Interviewer: A glycine sits partway along a helix of our target, a bacterial HicB family antitoxin from a type II toxin-antitoxin system, leaving a shallow spot among larger side chains. The binder is an antibody Fv, with heavy chain (HC) and light chain (LC) each numbered sequentially.

The target is: MLEYKGYVGEVVYDDEAEVFHARVINSGPYPIANAEATDVEGIKREFRISIDVYLEGCAELGIAPIAPSAIPRETEVS

The starting design is: VH: QITLKESGPTLVKPTQTLTLTCTVSGFSHNHADDHWIRQPPGKALEWLGVISYLRGTTYNAAFMSRLTITKDNSKNQVVLTMNNMDPVDTATYYCARRLQGHLGIGYWGQGTLVTVSS VL: DIQMTQSPSSLSASVGDRVTITCKASQDISIGLAWYQQKPGKAPKLLIYDATSRVTGVPDRFSGSGYGTDFTFTISSLQPEDIATYFCQQILSTPVTFGQGTKLEIK

Folding the sequences together gives this model.
């Protein structure tokens, strides 16, 4: 798991492509960032950059960024 | 501000290969997906393909046999190559950039009209 | 592939009218829908993202609603500068697909 600015990233390795993938898992209904890299230090760096690009792009385009854990939970028991 | 500009020929003959260049400025284009999209006169937009910031490509199946998208980060350029042009390929061609995490395409070039005729 | 079916294909309305355009996805796309305005000779402009969220600076008369497969774009009170073609788009999966567009005119 990676963390940056409150966003949490799940990292998996794609054997066929020989790359690491990271996706944000705590941004509500969809990941706000995805990253790829060929090594562990690379995936950490690319994950942080993808989130910064997301936030900068939101500010430039006038889009409200989704906060980490933005979806409210009502109850754990349904 | 990120800006995109399409450049290349505006008139090609049938069977010729079209090469269009999209120049991206005003922002690092790392961690963004760059799309080529066309619009025939008076018709709907047609998605051609995308190249990711790691140069992975995905093409529309209808065009994939004659379509290549490449990216040169040192020149901030995304290049569309489309072989065997036909008059039905006459359209305005757009390059467009989607930043990571956005579900909409926020940045569009002005487009360039390419006419395919004898 | 996810097909986007937009209706109507054209619409004529008077200034001040409420205008409604619909978009239907062939598969569940949750909130993964955007609405664009395209004026003649210009590139598309993003108005609504995530089905319902207005880009900052876009007038309040523009709104989006819907979830899953059925989406609606509304102009609450049509203004002369709103003459354009409007279209929806999903980018949740590839190939990226667009609605065919709705040409809006003032009568």
């Amino acid at each position: 798991m990676l963390e940056y600015k409150g966003y949490v990233g799940e990292v998996v390795y794609d054997d066929e492509a020989e790359v690491f993938h990271a996706r944000v898992i705590n941004s509500g209904p969809y990941p706000i960032a995805n990253a790829e890299a060929t090594d562990v230090e690379g995936i950490k760096r690319e994950f942080r950059i993808s989130i910064d690009v997301y936030l900068e792009g939101c500010a430039e385009l006038g889009i409200a960024p989704i906060a980490p854990s933005a979806i409210p939970r009502e109850t754990e028991v349904s | 501000q990120i800006t995109l500009k399409e450049s290349g020929p505006t008139l090609v003959k049938p069977t010729q290969t079209l090469t269009l260049t999209c120049t991206v400025s005003g922002f690092s284009h790392n961690h963004a997906d760059d799309h080529w999209i066309r619009q025939p006169p008076g018709k709907a937009l047609e998605w051609l393909g995308v190249i990711s910031y790691l140069r992975g490509t995905t093409y529309n199946a209808a065009f994939m046999s004659r379509l290549t998208i490449t990216k040169d980060n040192s020149k901030n350029q995304v290049v569309l190559t489309m072989n065997n042009m036909d008059p039905v390929d006459t359209a305005t061609y757009y390059c467009a950039r989607r930043l990571q995490g956005h579900l909409g395409i926020g940045y569009w070039g002005q487009g360039t009209l390419v006419t395919v005729s004898s | 592939d996810i097909q986007m079916t937009q209706s109507p294909s054209s619409l004529s309305a008077s200034v001040g009218d409420r205008v409604t355009i619909t978009c239907k996805a062939s598969q569940d796309i949750s909130i993964g829908l955007a609405w664009y305005q395209q004026k003649p000779g210009k590139a598309p402009k993003l108005l609504i993202y995530d089905a319902t969220s207005r880009v900052t600076g876009v007038p309040d008369r523009f709104s989006g609603s819907g979830y899953g497969t059925d989406f609606t774009f509304t102009i609450s009170s049509l203004q002369p500068e709103d003459i354009a073609t409007y279209f929806c788009q999903q980018i949740l999966s590839t190939p990226v697909t667009f609605g065919q567009g709705t040409k809006l005119e003032i009568k």

How do they meet?

Designer: All structures and outcomes here are computed predictions, with nothing measured in a lab. That glycine is target Gly57. The HC lies along its helix, from Glu46 to Leu61, while the LC reaches target loops around Tyr30 and Gly62. The starting design is our first running best.

Interviewer: What happens with aspartate in place of HC Leu99, in CDR-H3?

Designer: Predicted affinity is lower. Leucine rests against target Gly57, whereas the mutant cannot be placed reliably on the target. A glycine surface offers little to compensate a buried charge, which may be the trouble.

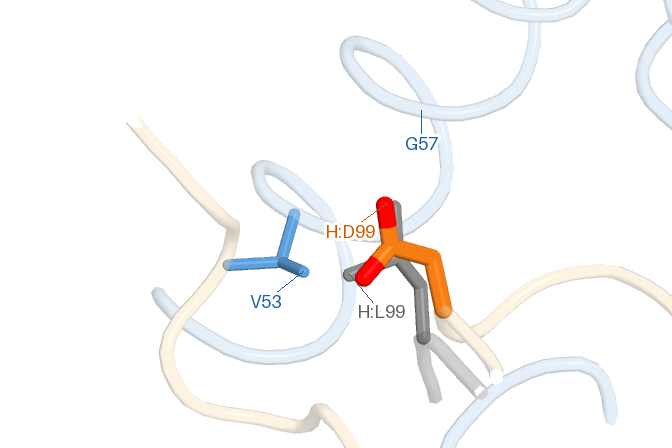
Aspartate (orange) in place of HC Leu99 (gray), overlaid on the earlier pose, with target Val53 and Gly57 in blue. Throughout, dashed lines are the polar contacts of just the one model drawn; the text counts only contacts that most of the models share.

Interviewer: And leucine in place of LC Thr56, in CDR-L2?

Designer: The computed effect is about neutral, so threonine stays. Its side-chain hydrogen bond to the backbone of target Gly62 disappears, but leucine keeps the packing and the backbone-to-backbone bond there, which seem to suffice.

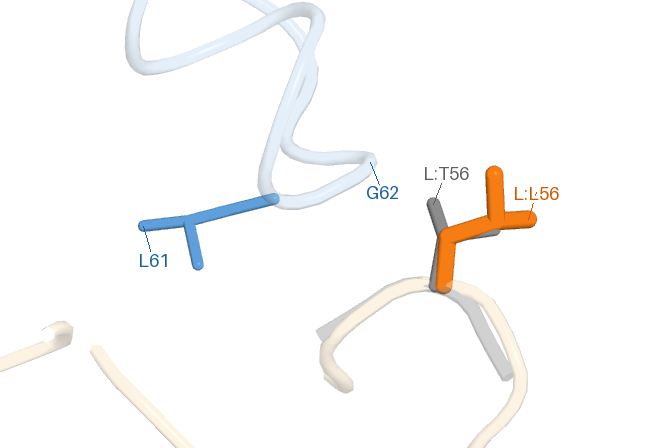
Leucine in place of LC Thr56, beside target Leu61 and Gly62.

Interviewer: What about valine in place of HC Tyr107, in CDR-H3?

Designer: That is expected to hurt. Tyrosine hydrogen-bonds to target Glu60 and lies against both it and Leu61. Valine is shorter and lacks a hydroxyl, so it probably cannot do that job, although the mutant's pose is too uncertain to tell.

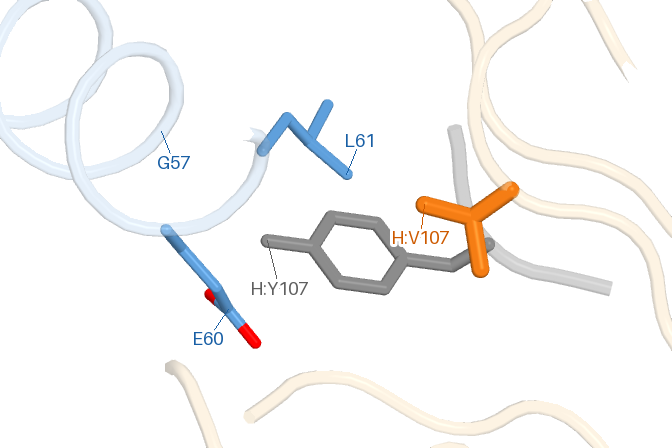
Valine in place of HC Tyr107, with target Gly57, Glu60 and Leu61.

Interviewer: How does tyrosine in place of HC Ala32, in CDR-H1, fare?

Designer: It is computed to be favorable and becomes the running best. Alanine makes no lasting contact, while the ring reaches target Val53, plausibly covering exposed hydrophobic surface on the helix. HC His102 also gains a hydrogen bond to the backbone of target Ala64.

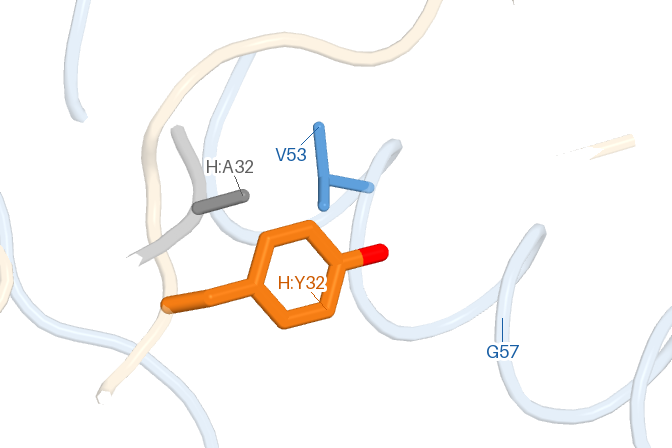
Tyrosine in place of HC Ala32, near target Val53 and Gly57.

Interviewer: And leucine in place of HC Gly106, in CDR-H3?

Designer: This mutant is less likely to bind, by the model. Glycine only grazes target Leu61, and leucine presses against both Leu61 and Ile63. However, HC Gln1 and Ile2 lose their backbone hydrogen bonds to target Glu60, suggesting that the added bulk displaces neighboring contacts.

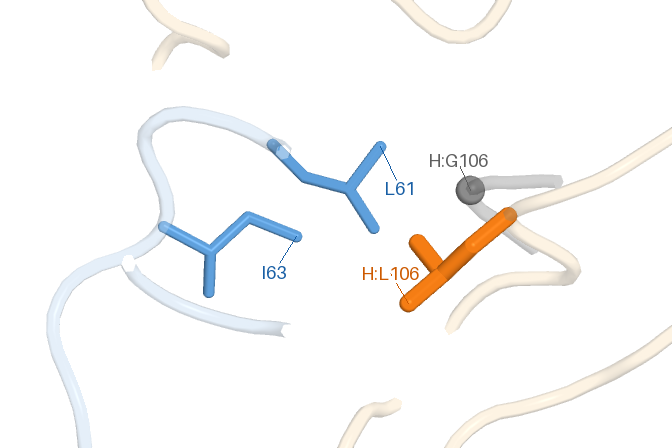
Leucine in place of HC Gly106, with target Leu61 and Ile63.

Interviewer: What about aspartate in place of that same Gly106?

Designer: It is also computed to be unfavorable, so glycine stays. No dependable pose emerges, but a charge beside hydrophobic target Leu61 could be costly. Together, the two substitutions suggest little room for a side chain.

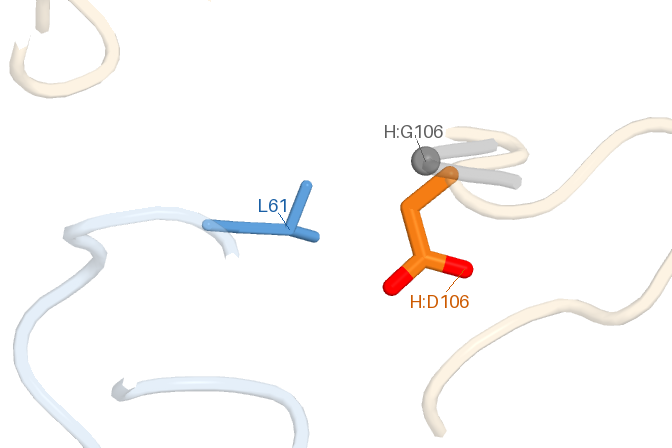
Aspartate in place of HC Gly106, beside target Leu61.

Interviewer: What does leucine in place of HC His29, in CDR-H1, do?

Designer: It lowers predicted affinity. Histidine sits against target Ile49 and Val53, and with leucine the model cannot settle on an arrangement. Leucine would seem to suit those hydrophobic partners, so the contacts do not explain this result.

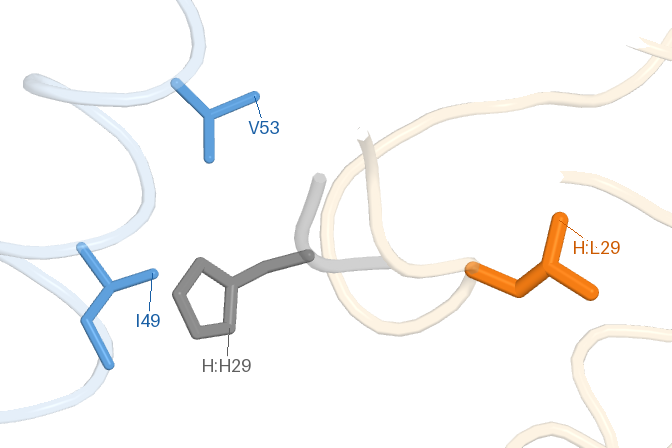
Leucine in place of HC His29, overlaid on the earlier pose, with target Ile49 and Val53.

Interviewer: And phenylalanine in place of HC Gly104, in CDR-H3?

Designer: This is expected to help, and it joins HC Tyr32 in the running best. Glycine has no consistent partner, whereas the ring meets target Ile63, a likely hydrophobic gain. Nearby, HC Leu99 trades target Cys58 for Ile63, HC Gly101 gains a backbone hydrogen bond with target Pro31, and HC Gln100 loses its bond to target Asn34.

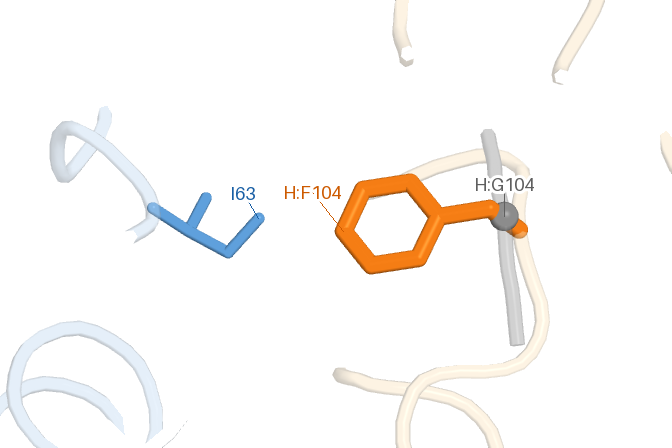
Phenylalanine in place of HC Gly104, beside target Ile63.

Interviewer: How about tyrosine in place of HC Ser52, in CDR-H2?

Designer: Predicted affinity is essentially unchanged, and serine stays. Some contacts shift elsewhere, but neither residue engages the target steadily, so the ring apparently has nothing to cover.

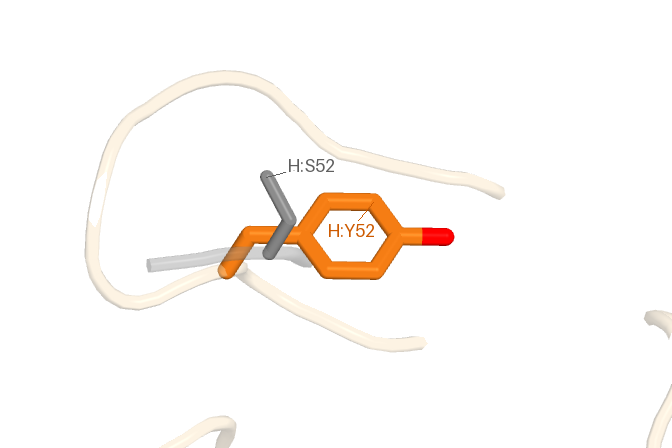
Tyrosine in place of HC Ser52, with no target residue close enough to draw.

Interviewer: And tyrosine in place of HC Leu54, in the same loop?

Designer: The model finds little difference, so leucine is kept. In the running best it just brushes target His21, and tyrosine only skims target Glu36. Such marginal contact may be why either serves.

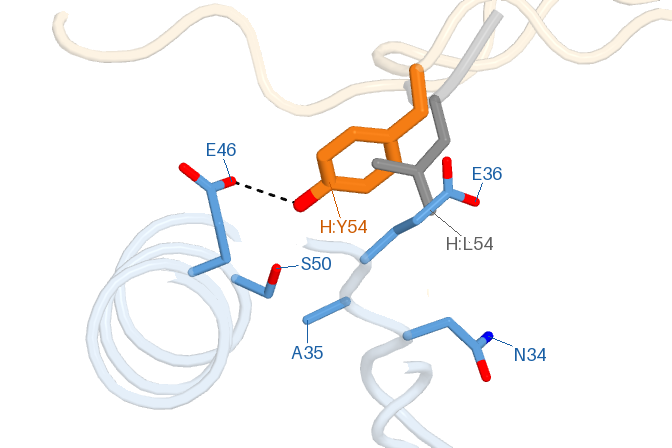
Tyrosine in place of HC Leu54, the earlier binder overlaid on the new pose, with target Asn34, Glu36 and Glu46.

Interviewer: What comes of serine in place of HC His102, in CDR-H3?

Designer: It is computed to be roughly neutral, and histidine remains. Histidine hydrogen-bonds to target Tyr54 and lies against it and Ile66, while serine holds no steady contact. Gains elsewhere may compensate: HC His31 meets target Val53, and HC Gln100 bonds to the backbone of target Asn34, though other contacts drop away.

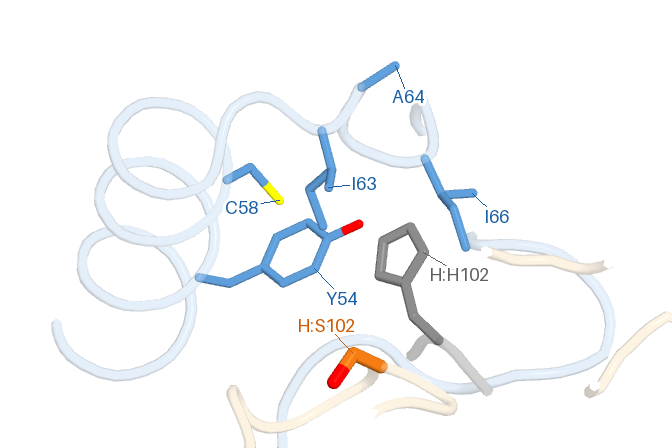
Serine in place of HC His102, with target Tyr54, Ile63, Ala64 and Ile66.

Interviewer: And serine in place of HC Tyr53, in CDR-H2?

Designer: The mutant is about as likely to bind, by the model, so tyrosine stays. The ring leans on target Asn34, which serine hardly reaches. That packing seems to contribute little in this design.

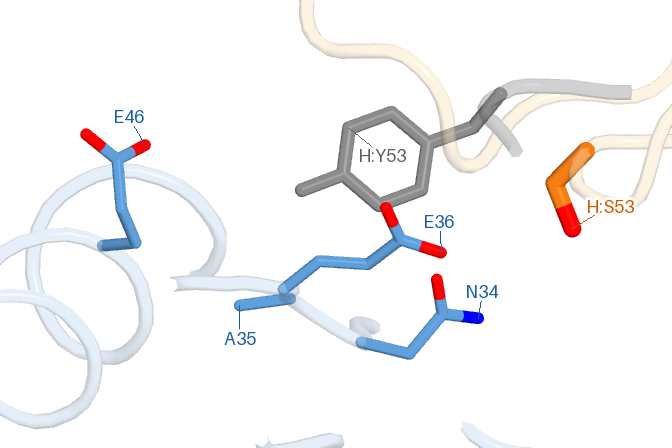
Serine in place of HC Tyr53, near target Asn34, Ala35, Glu36 and Glu46.

Interviewer: What about threonine in place of HC Arg98, in CDR-H3?

Designer: Predicted affinity is much higher, making this the running best. Neither residue contacts the target steadily, so the effect looks indirect. HC His31 gains a hydrogen bond to target Ser50 and contact with Val53, and HC Gln1 settles against target Glu60. Meanwhile HC Leu99 leaves target Ile63, and HC Leu103 leaves target Tyr30. Removing a long, charged side chain may let the loops seat better, but the contacts alone do not explain so large a gain.

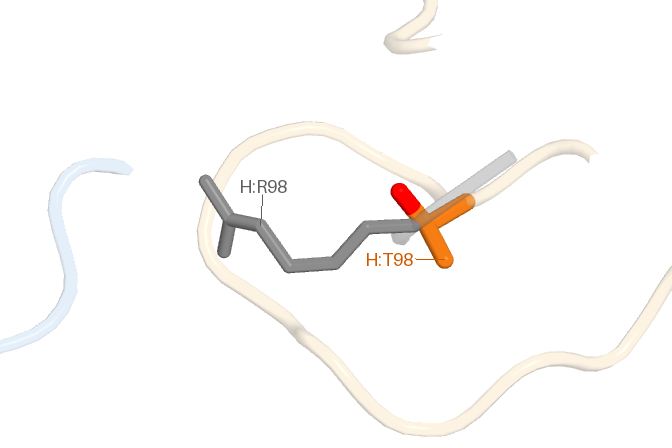
Threonine in place of HC Arg98, with no target residue close enough to draw.

Interviewer: And isoleucine in place of HC Leu99?

Designer: That substitution is expected to hurt. Both isomers touch target Tyr54, Gly57, Cys58 and Leu61, but HC Gln100 loses target Ile32 and HC His102 loses target Ile66. Branching nearer the backbone may distort the loop. Given the aspartate result, this position seems to need both nonpolar character and a particular shape.

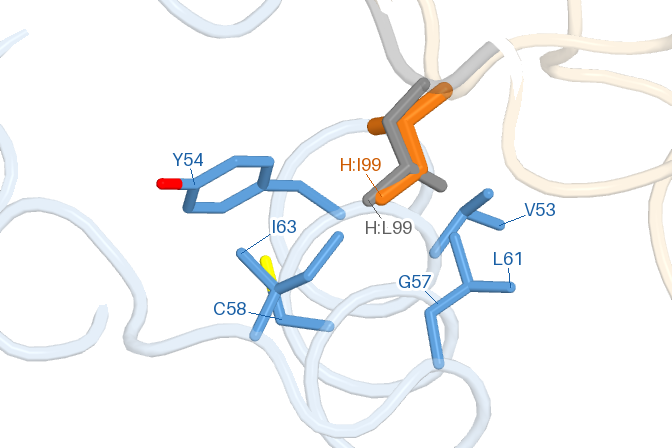
Isoleucine in place of HC Leu99, with target Tyr54, Gly57, Cys58 and Leu61.

Interviewer: How does asparagine in place of HC Tyr53 fare?

Designer: It is computed to be unfavorable. In the current running best, tyrosine hydrogen-bonds to target Glu46. Asparagine bonds to the backbone of target Asn34 instead, while HC His29 loses target Val53 and HC Gln100 loses target Ile32. Since serine is tolerated in the earlier background, ring loss alone is a doubtful explanation. Perhaps the Glu46 bond now matters, or the new bond shifts the loops.

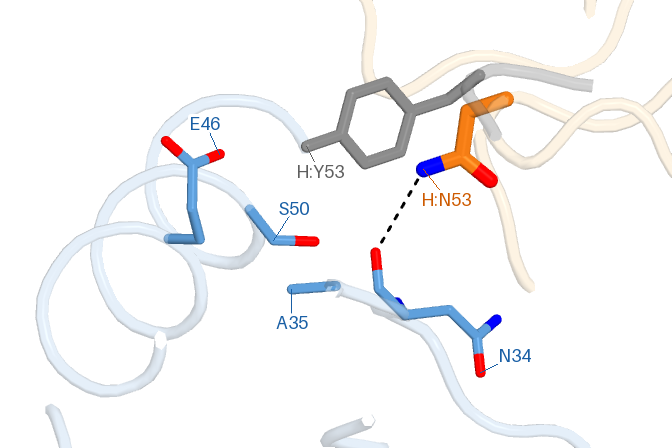
Asparagine in place of HC Tyr53, with target Asn34, Ala35, Glu46 and Ser50.

Interviewer: Which design ranks highest overall?

Designer: The one with tyrosine in place of Ala32, threonine in place of Arg98 and phenylalanine in place of Gly104, all on the HC. Its predicted affinity is far above the starting design's, and its interface is modelled with confidence.

Its sequence is: VH: QITLKESGPTLVKPTQTLTLTCTVSGFSHNHYDDHWIRQPPGKALEWLGVISYLRGTTYNAAFMSRLTITKDNSKNQVVLTMNNMDPVDTATYYCARTLQGHLFIGYWGQGTLVTVSS VL: DIQMTQSPSSLSASVGDRVTITCKASQDISIGLAWYQQKPGKAPKLLIYDATSRVTGVPDRFSGSGYGTDFTFTISSLQPEDIATYFCQQILSTPVTFGQGTKLEIK

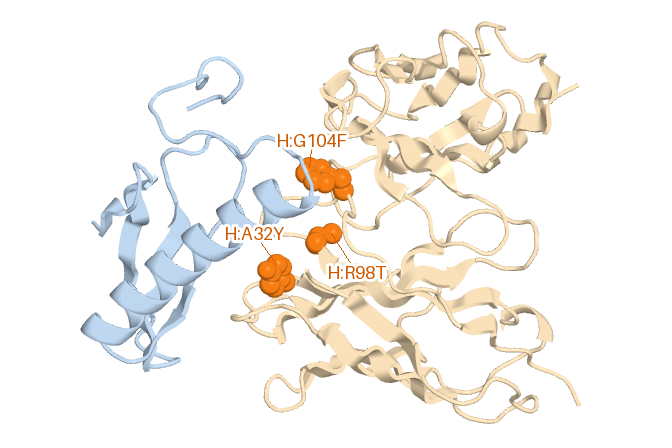
The whole final complex, target pale blue and binder pale orange, with side chains that differ from the start as orange spheres.

Interviewer: So what does this target want from a binder?

Designer: The predictions favor close cover of its helix and the following loop: leucine at HC 99 over target Gly57, histidine at HC 29 and tyrosine at HC 32 against target Val53, and phenylalanine at HC 104 on target Ile63.

Hydrogen bonds flank that patch. HC Tyr107 and the backbone of HC Gln1 and Ile2 hold target Glu60, while HC His31 and Tyr53 engage target Glu46. LC Tyr49 and Thr56 bond to the target's loop backbone, with leucine tolerated at LC 56. In supporting positions, the predictions favor threonine over arginine at HC 98, and glycine at HC 106.

They argue against aspartate beside the hydrophobic patch, isoleucine at HC 99, leucine at HC 29 or 106, valine at HC 107 and asparagine at HC 53. Added bulk appears useful only where it reaches hydrophobic target surface and has room to fit.